# Mutations in a minibinder against the flagellar protein FliT

The binder covered a largely helical surface of the bacterial flagellar protein FliT, where leucine-rich patches lay among acidic and basic side chains. The starting design, a 65-residue minibinder, met this surface mainly through its second helix.

Target sequence: MTNPEPTQQAHDLLQKMSGIVDALVHAVQESRYDEIGTLLDQRDDCQGALESVAQTGPLQPESLSPYLEQIQEKDRRLEALLQNGRARSREGLDALAQRSRARQAYQEGDSQ

Starting binder sequence: SRELKEEAIREAEEAKKIINEMLKRASEEQKEFIREAGALVLFLIGLKLLRGQSEEFKELAREIQ

Folding the sequences together gives this model.
């Protein structure tokens, strides 16, 4: 039996975290908003495991740096997607409310 | 912090529960409003959680490097 070294464990956890962020991007792009909380919870668990690995032994940063940078870039993209989704949902609510007011005005005018 | 994240996760789960209960009782006309309002709430909570997690990850990345 072999024990993975801490750097390999961290690498595997970073790949898992990258996959969770990809799933978040996909969920937001496909309007599956109910998955966002669960996926962020899974990411939090992954963060905790990575912190634990970093405490148990020294890591070799050279092999990890590209994945660290990749996750940070994906986070920036995800934030932009969430902000855009927020703006679109607010616009949708405004449009629905405006349609409802216009329908009421038409019905009142028609009855006169 | 972990406490703020746990609170935000609970808020997201409570919001999901409330949205689903509203959809069960809603007319078909009301469902579109509820889905859009629910999406907005979940985006707001998701932004709060993501920003916290992103800062935690940056700190860990700095410590590793």
């Amino acid at each position: 039996m072999t024990n993975p070294e801490p750097t390999q464990q961290a690498h595997d956890l970073l790949q898992k975290m990258s996959g969770i962020v990809d799933a978040l991007v996909h969920a937001v792009q496909e309007s599956r908003y109910d998955e966002i909380g669960t996926l962020l919870d899974q990411r939090d668990d992954c963060q905790g495991a990575l912190e634990s690995v970093a405490q148990t032994g020294p890591l070799q940063p050279e092999s990890l740096s590209p994945y660290l940078e990749q996750i940070q870039e994906k986070d920036r993209r995800l934030e932009a997607l969430l902000q855009n989704g927020r703006a679109r949902s607010r616009e949708g609510l405004d449009a629905l409310a405006q349609r409802s007011r216009a329908r009421q005005a038409y019905q009142e005018g028609d009855s006169q | 912090s972990r406490e703020l994240k746990e609170e935000a996760i609970r808020e997201a789960e409570e919001a999901k529960k409330i949205i689903n209960e509203m959809l069960k009782r809603a007319s078909e006309e009301q469902k579109e409003f509820i889905r859009e309002a629910g999406a907005l709430v979940l985006f707001l909570i998701g932004l709060k959680l993501l920003r916290g997690q992103s800062e935690e990850f940056k700190e860990l990345a700095r410590e590793i490097q």

The structures and binding effects described here, however plausible, were computed rather than measured. Each step mutated the best binder so far, called the reference, and was compared with it.

## Aspartate in place of Glu56, leucine in place of Phe57

The first step, introducing Asp56 and Leu57, was predicted to enhance binding. Leu57 kept the phenylalanine's contacts with target Met17, Leu68 and Ile71 but gave up Leu14 and Gln72. The shorter Asp56 remained near target Asp44, left Glu51 and packed against Gln47. Reduced repulsion or a better hydrophobic fit may have helped, though the two could not be separated. Both mutations were carried forward.

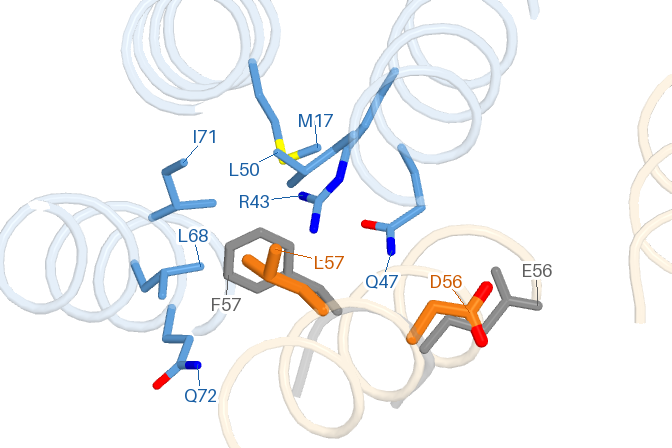
Positions 56 and 57 near target Met17, Gln47, Leu68 and Ile71, with old side chains gray, new ones orange and target residues blue. The close-ups each come from a single predicted structure, whose polar contacts are dashed; the discussion ignores those that don't recur across predictions.

## Tyrosine in place of Arg51

The computed consequence of Tyr51 was greatly weakened binding. Arginine had packed against target Glu79 and formed a salt bridge with it, whereas the neutral tyrosine made no stable contact. The charge pair therefore seemed important.

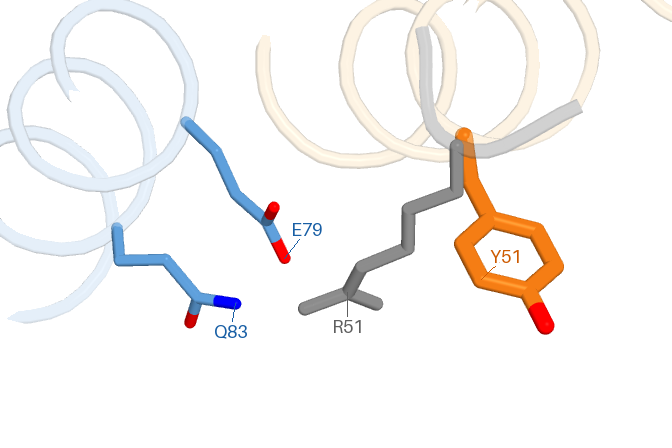
Tyrosine in place of Arg51, beside target Glu79 and Gln83.

## Arginine in place of Leu40

With Arg40, modelled binding came out weaker than for the reference. The binder's leucine had rested on target Arg86, Ser89 and Leu93. Arginine lost this packing and brought a positive charge close to target Arg90, probably adding repulsion.

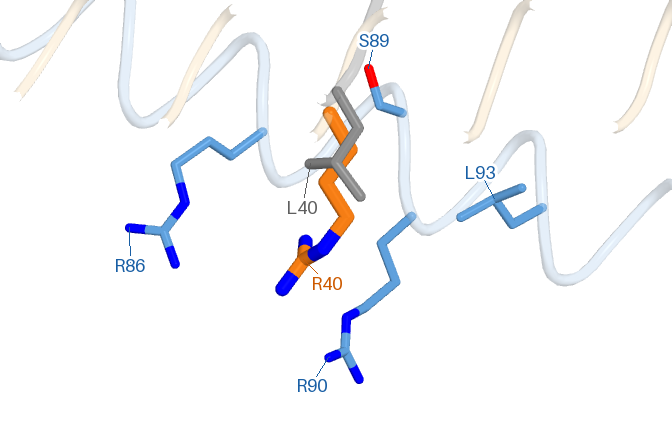
Arginine in place of Leu40, beside target Arg86, Ser89, Arg90 and Leu93.

## Glycine in place of Leu40, threonine in place of Ile64

For the variant with Gly40 and Thr64, predicted binding deteriorated sharply. It could not be placed reliably on the target. Glycine removed the side chain covering target Leu93 and tends to destabilize helices, while threonine added polarity where isoleucine had met target Leu59 and Pro61. Either could have been responsible.

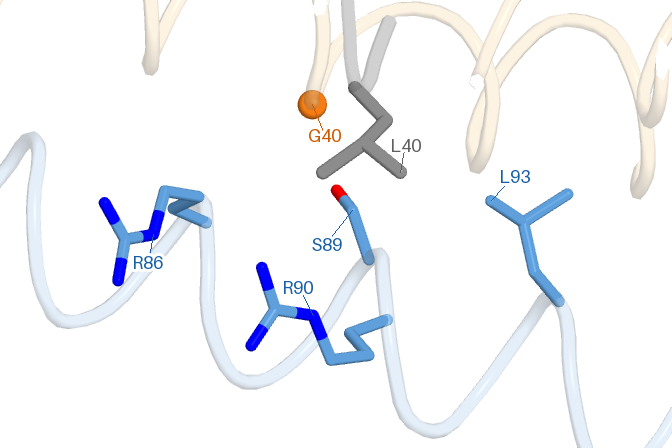
Glycine in place of Leu40, beside target Arg86, Ser89, Arg90 and Leu93.

## Lysine in place of Glu36

The Lys36 variant and the reference were predicted to bind about equally. Lysine retained the contacts with target Leu93 and Leu96 and added Gly92, suggesting that packing by the side chain's carbon stem mattered more than its charge.

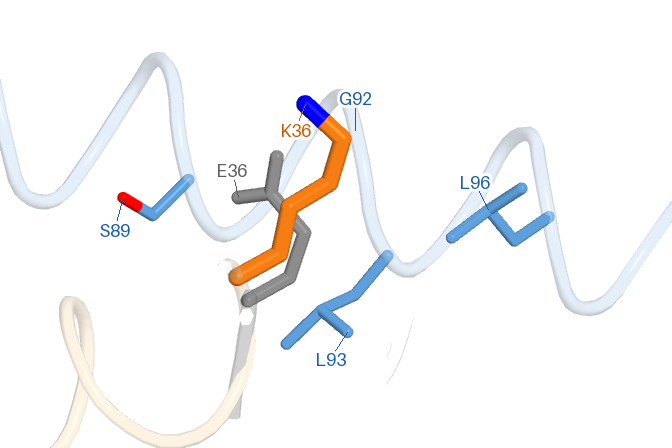
Lysine in place of Glu36, beside target Gly92, Leu93 and Leu96.

## Serine in place of Leu47

Ser47 gave a far worse predicted binder, with no dependable bound arrangement. Leucine had sat among target Glu79, Leu82, Gln83 and Arg86, and a small polar serine presumably could not fill that space.

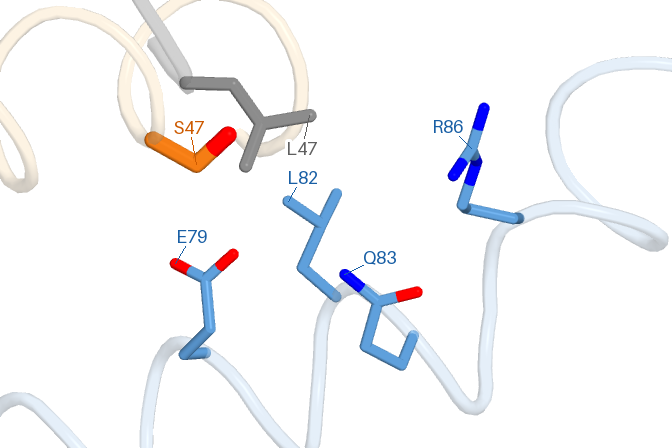
Serine in place of Leu47, among target Glu79, Leu82, Gln83 and Arg86.

## Lysine in place of Leu50

The step to Lys50 was predicted to reduce binding severely, and again the binder's placement was uncertain. Leucine had packed on target Asp75, Leu78 and Glu79. Although the two acids might seem to suit lysine, the site apparently needed nonpolar packing more than a complementary charge.

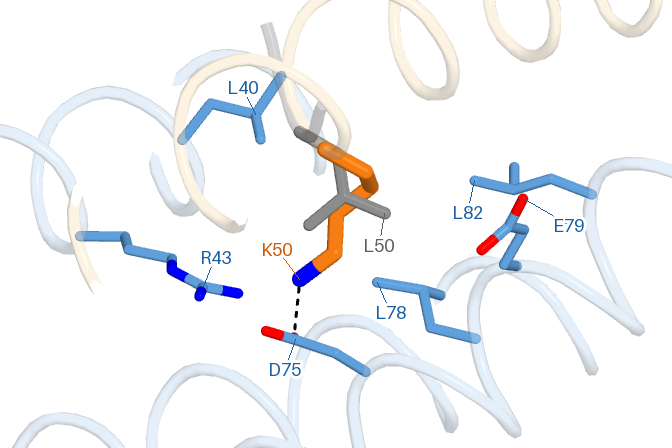
Lysine in place of Leu50, near target Asp75, Leu78 and Glu79.

## Phenylalanine in place of Lys5, isoleucine in place of Gln53

Introducing Phe5 and Ile53 left computed binding essentially preserved. In the first helix, Phe5 exchanged a salt bridge with target Asp44 for packing on it. Ile53 lost a hydrogen bond to the backbone of target Leu40 but packed on that residue and still on Arg43. The new packing may have offset the lost polar bonds.

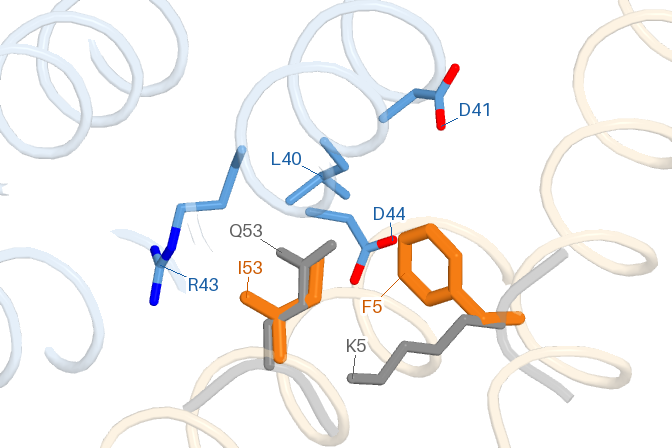
Phenylalanine in place of Lys5 and isoleucine in place of Gln53, near target Leu40, Arg43 and Asp44.

## Leucine in place of Phe33, histidine in place of Phe43

With Leu33 and His43, predicted binding fell below that of the reference. Leu33 kept the contacts with target Leu93 and Leu96. His43 hydrogen-bonded to target Tyr33 and still met Leu82, Gly85 and Arg86, but lost Ile36 and Ser89. The smaller, more polar ring was the likelier cause, although it was not tested alone.

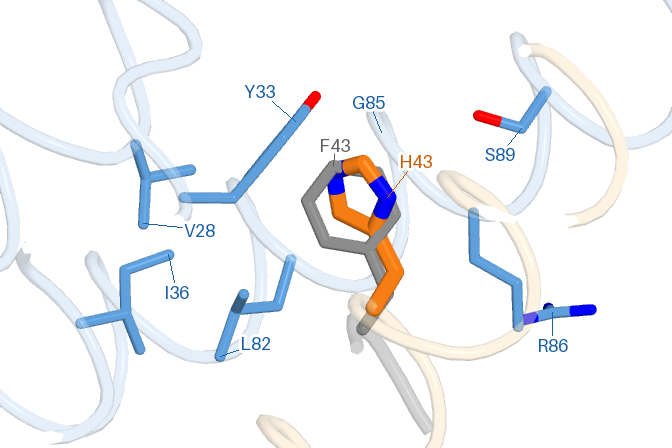
Histidine in place of Phe43, among target Tyr33, Ile36, Leu82 and Arg86.

## Tyrosine in place of Glu36, threonine in place of Leu40

For the variant with Tyr36 and Thr40, binding was expected to persist about unchanged. Tyrosine extended the packing on target Leu93 and Leu96 to Ser89 and Gly92, while threonine only grazed the leucine's former partners. One mutation may have compensated for the other.

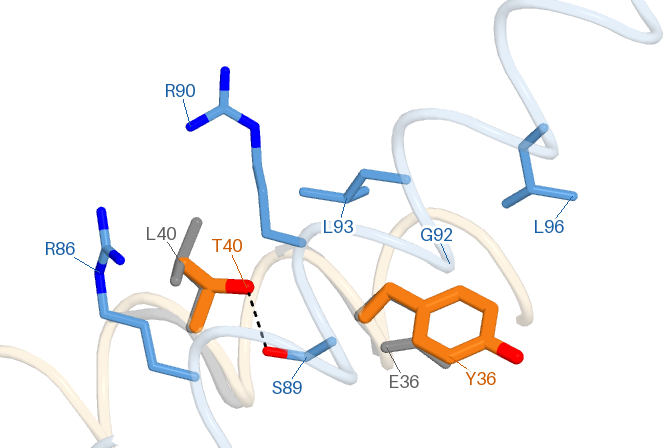
Tyrosine in place of Glu36 and threonine in place of Leu40, along target Ser89, Gly92, Leu93 and Leu96.

## Glutamine in place of Phe33

Set against the reference, the Gln33 variant bound much the same in the model. Glutamine kept the contact with target Leu96 and lost that with Leu93, so an aromatic ring appeared dispensable here.

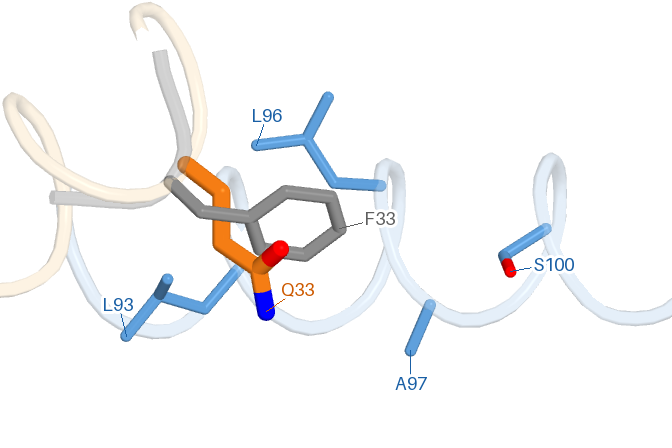
Glutamine in place of Phe33, beside target Leu93 and Leu96.

## Methionine in place of Phe33

Met33 brought no appreciable change in predicted binding. Its flexible side chain covered target Leu93 and Leu96 and reached Ala97, while the salt bridge from binder Lys5 to target Asp44 disappeared. Position 33 again seemed permissive.

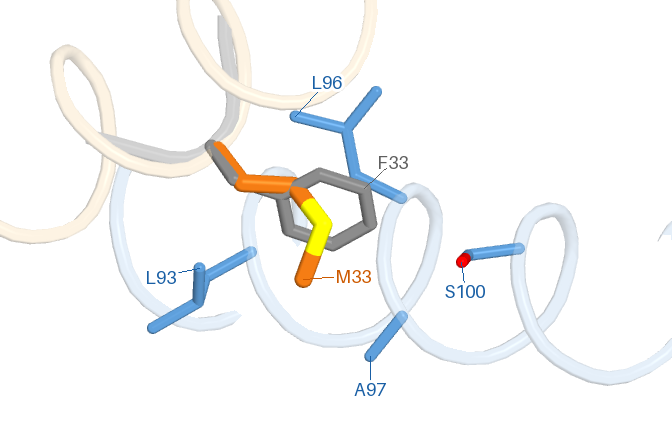
Methionine in place of Phe33, beside target Leu93, Leu96 and Ala97.

## Histidine in place of Arg2

The step to His2 was predicted to do little to binding. Arginine had formed a salt bridge with target Asp44, and histidine made no lasting contact. This pair, at the start of the first helix, probably contributed little.

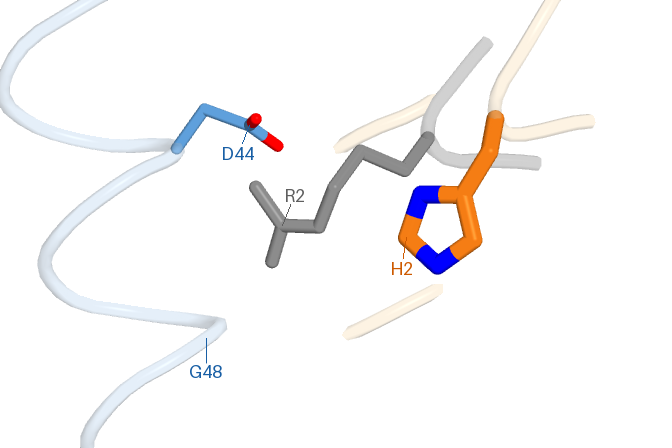
Histidine in place of Arg2, near target Asp44 and Gly48.

## Glutamate in place of Ile9

The computed consequence of Glu9 was strengthened binding. Isoleucine, in the first helix, had packed on target Asp41. Glutamate instead put a like charge near that residue, and binder Phe43 lost contact with target Ile36, so the contacts did not explain the gain. This variant became the reference, carrying Asp56, Leu57 and Glu9.

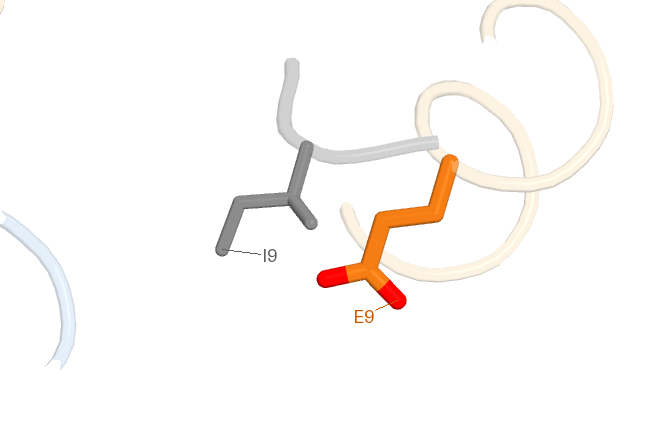
Glutamate in place of Ile9, with the old binder laid onto the new pose and no target residue near enough to draw.

## Alanine in place of Gly38, phenylalanine in place of Leu49

With Ala38 and Phe49, modelled binding came out weaker than for the new reference. Neither residue at position 38 made steady contact with FliT, and Phe49 packed on target Leu40 as leucine had. Binder Leu42 lost target Tyr33, hinting that the added bulk shifted the helix, but the cause remained unclear.

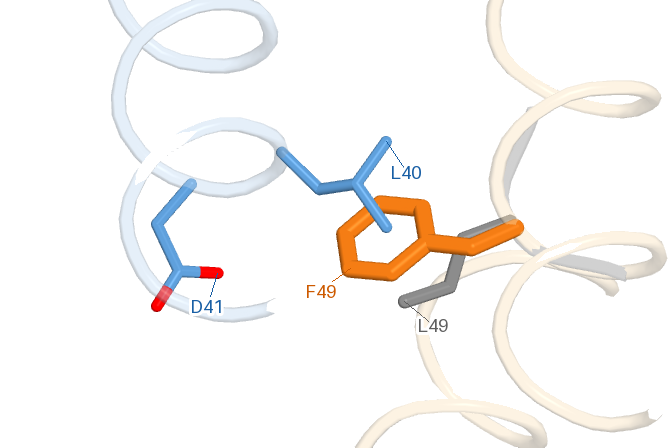
Phenylalanine in place of Leu49, beside target Leu40 and Asp41.

## Tyrosine in place of both Ala37 and Leu40

For the variant with Tyr37 and Tyr40, predicted binding deteriorated. Tyr37 stayed on target Leu93, and Tyr40 added Arg90 and Leu93 to its packing on Arg86 and Ser89. However, binder Phe43 lost target Ser89 and binder Ala61 lost target Leu68. The two large rings may have disturbed the seating of the helix.

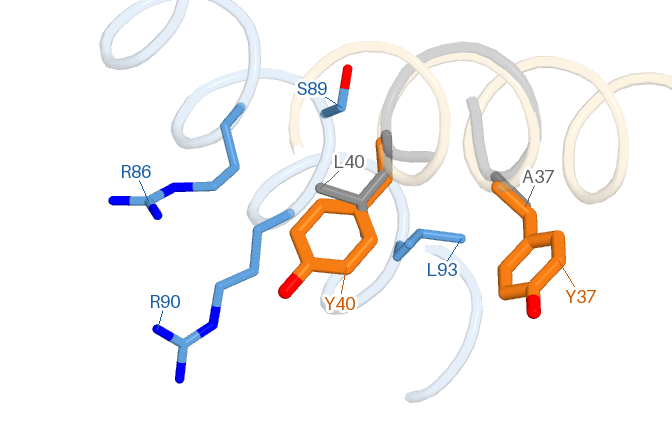
Tyrosine in place of Ala37 and Leu40, beside target Arg86, Ser89, Arg90 and Leu93.

## Alanine in place of Leu40, histidine in place of Ser54

The variant with Ala40 and His54 was predicted to bind more weakly than the reference. Ala40 left target Arg86 and Ser89 and only brushed the distant Pro61. His54 gave up serine's hydrogen bond to target Asp75 and packed on target Leu40, Arg43 and Asp44. Such different partners suggested that the binder had repositioned, through either mutation or both.

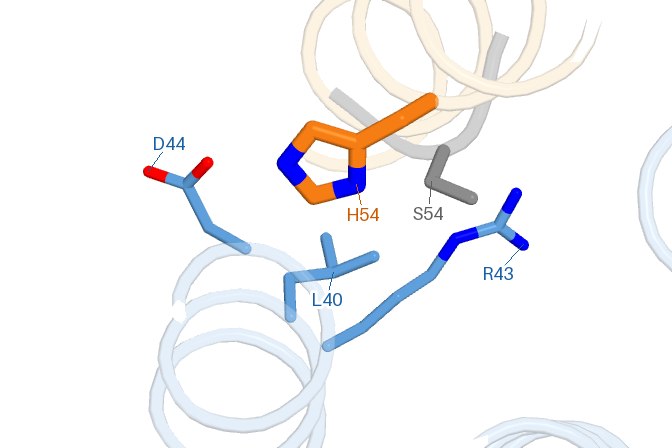
Histidine in place of Ser54, near target Leu40, Arg43 and Asp44, with the old binder laid onto the new pose.

## What FliT wanted from a binder

The best design carried glutamate in place of Ile9, aspartate in place of Glu56 and leucine in place of Phe57. It was predicted to bind better than the starting design, with a confidently modelled interface.

Final binder sequence: SRELKEEAEREAEEAKKIINEMLKRASEEQKEFIREAGALVLFLIGLKLLRGQSEDLKELAREIQ

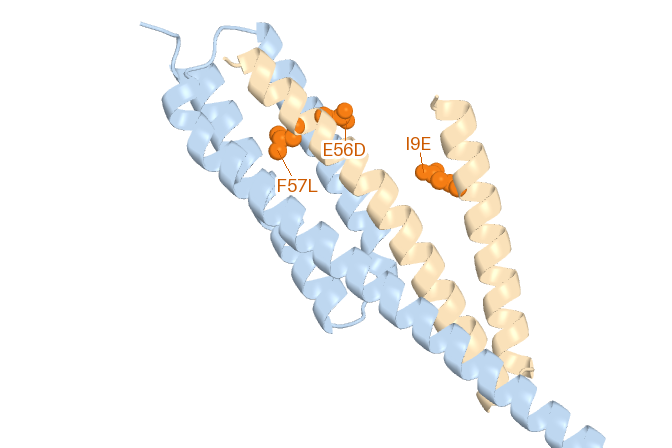
The final complex, with the target pale blue, the binder pale orange and the side chains that differ from the start as orange spheres.

The predictions favored a hydrophobic second helix supported by one salt bridge. The clearest preferences were for binder Leu47 and Leu50, packed around target Leu78 and Leu82, and for binder Arg51 against target Glu79. A medium-sized nonpolar residue suited position 40 beside target Arg86 and Ser89, although threonine was tolerated together with Tyr36. Evidence from paired mutations also supported binder Phe43 against target Tyr33, Ser54 bonded to target Asp75, and Asp56 with Leu57, the latter on target Met17, Leu68 and Ile71. Glutamate was favored at position 9 for unexplained reasons, while positions 2, 33 and 36 accepted other side chains.

The predictions argued against serine at 47, lysine at 50, losing the salt bridge at 51 and a positive charge at 40. More tentatively, they disfavored very small residues at 40 and added aromatic bulk at 37, 40 or 49.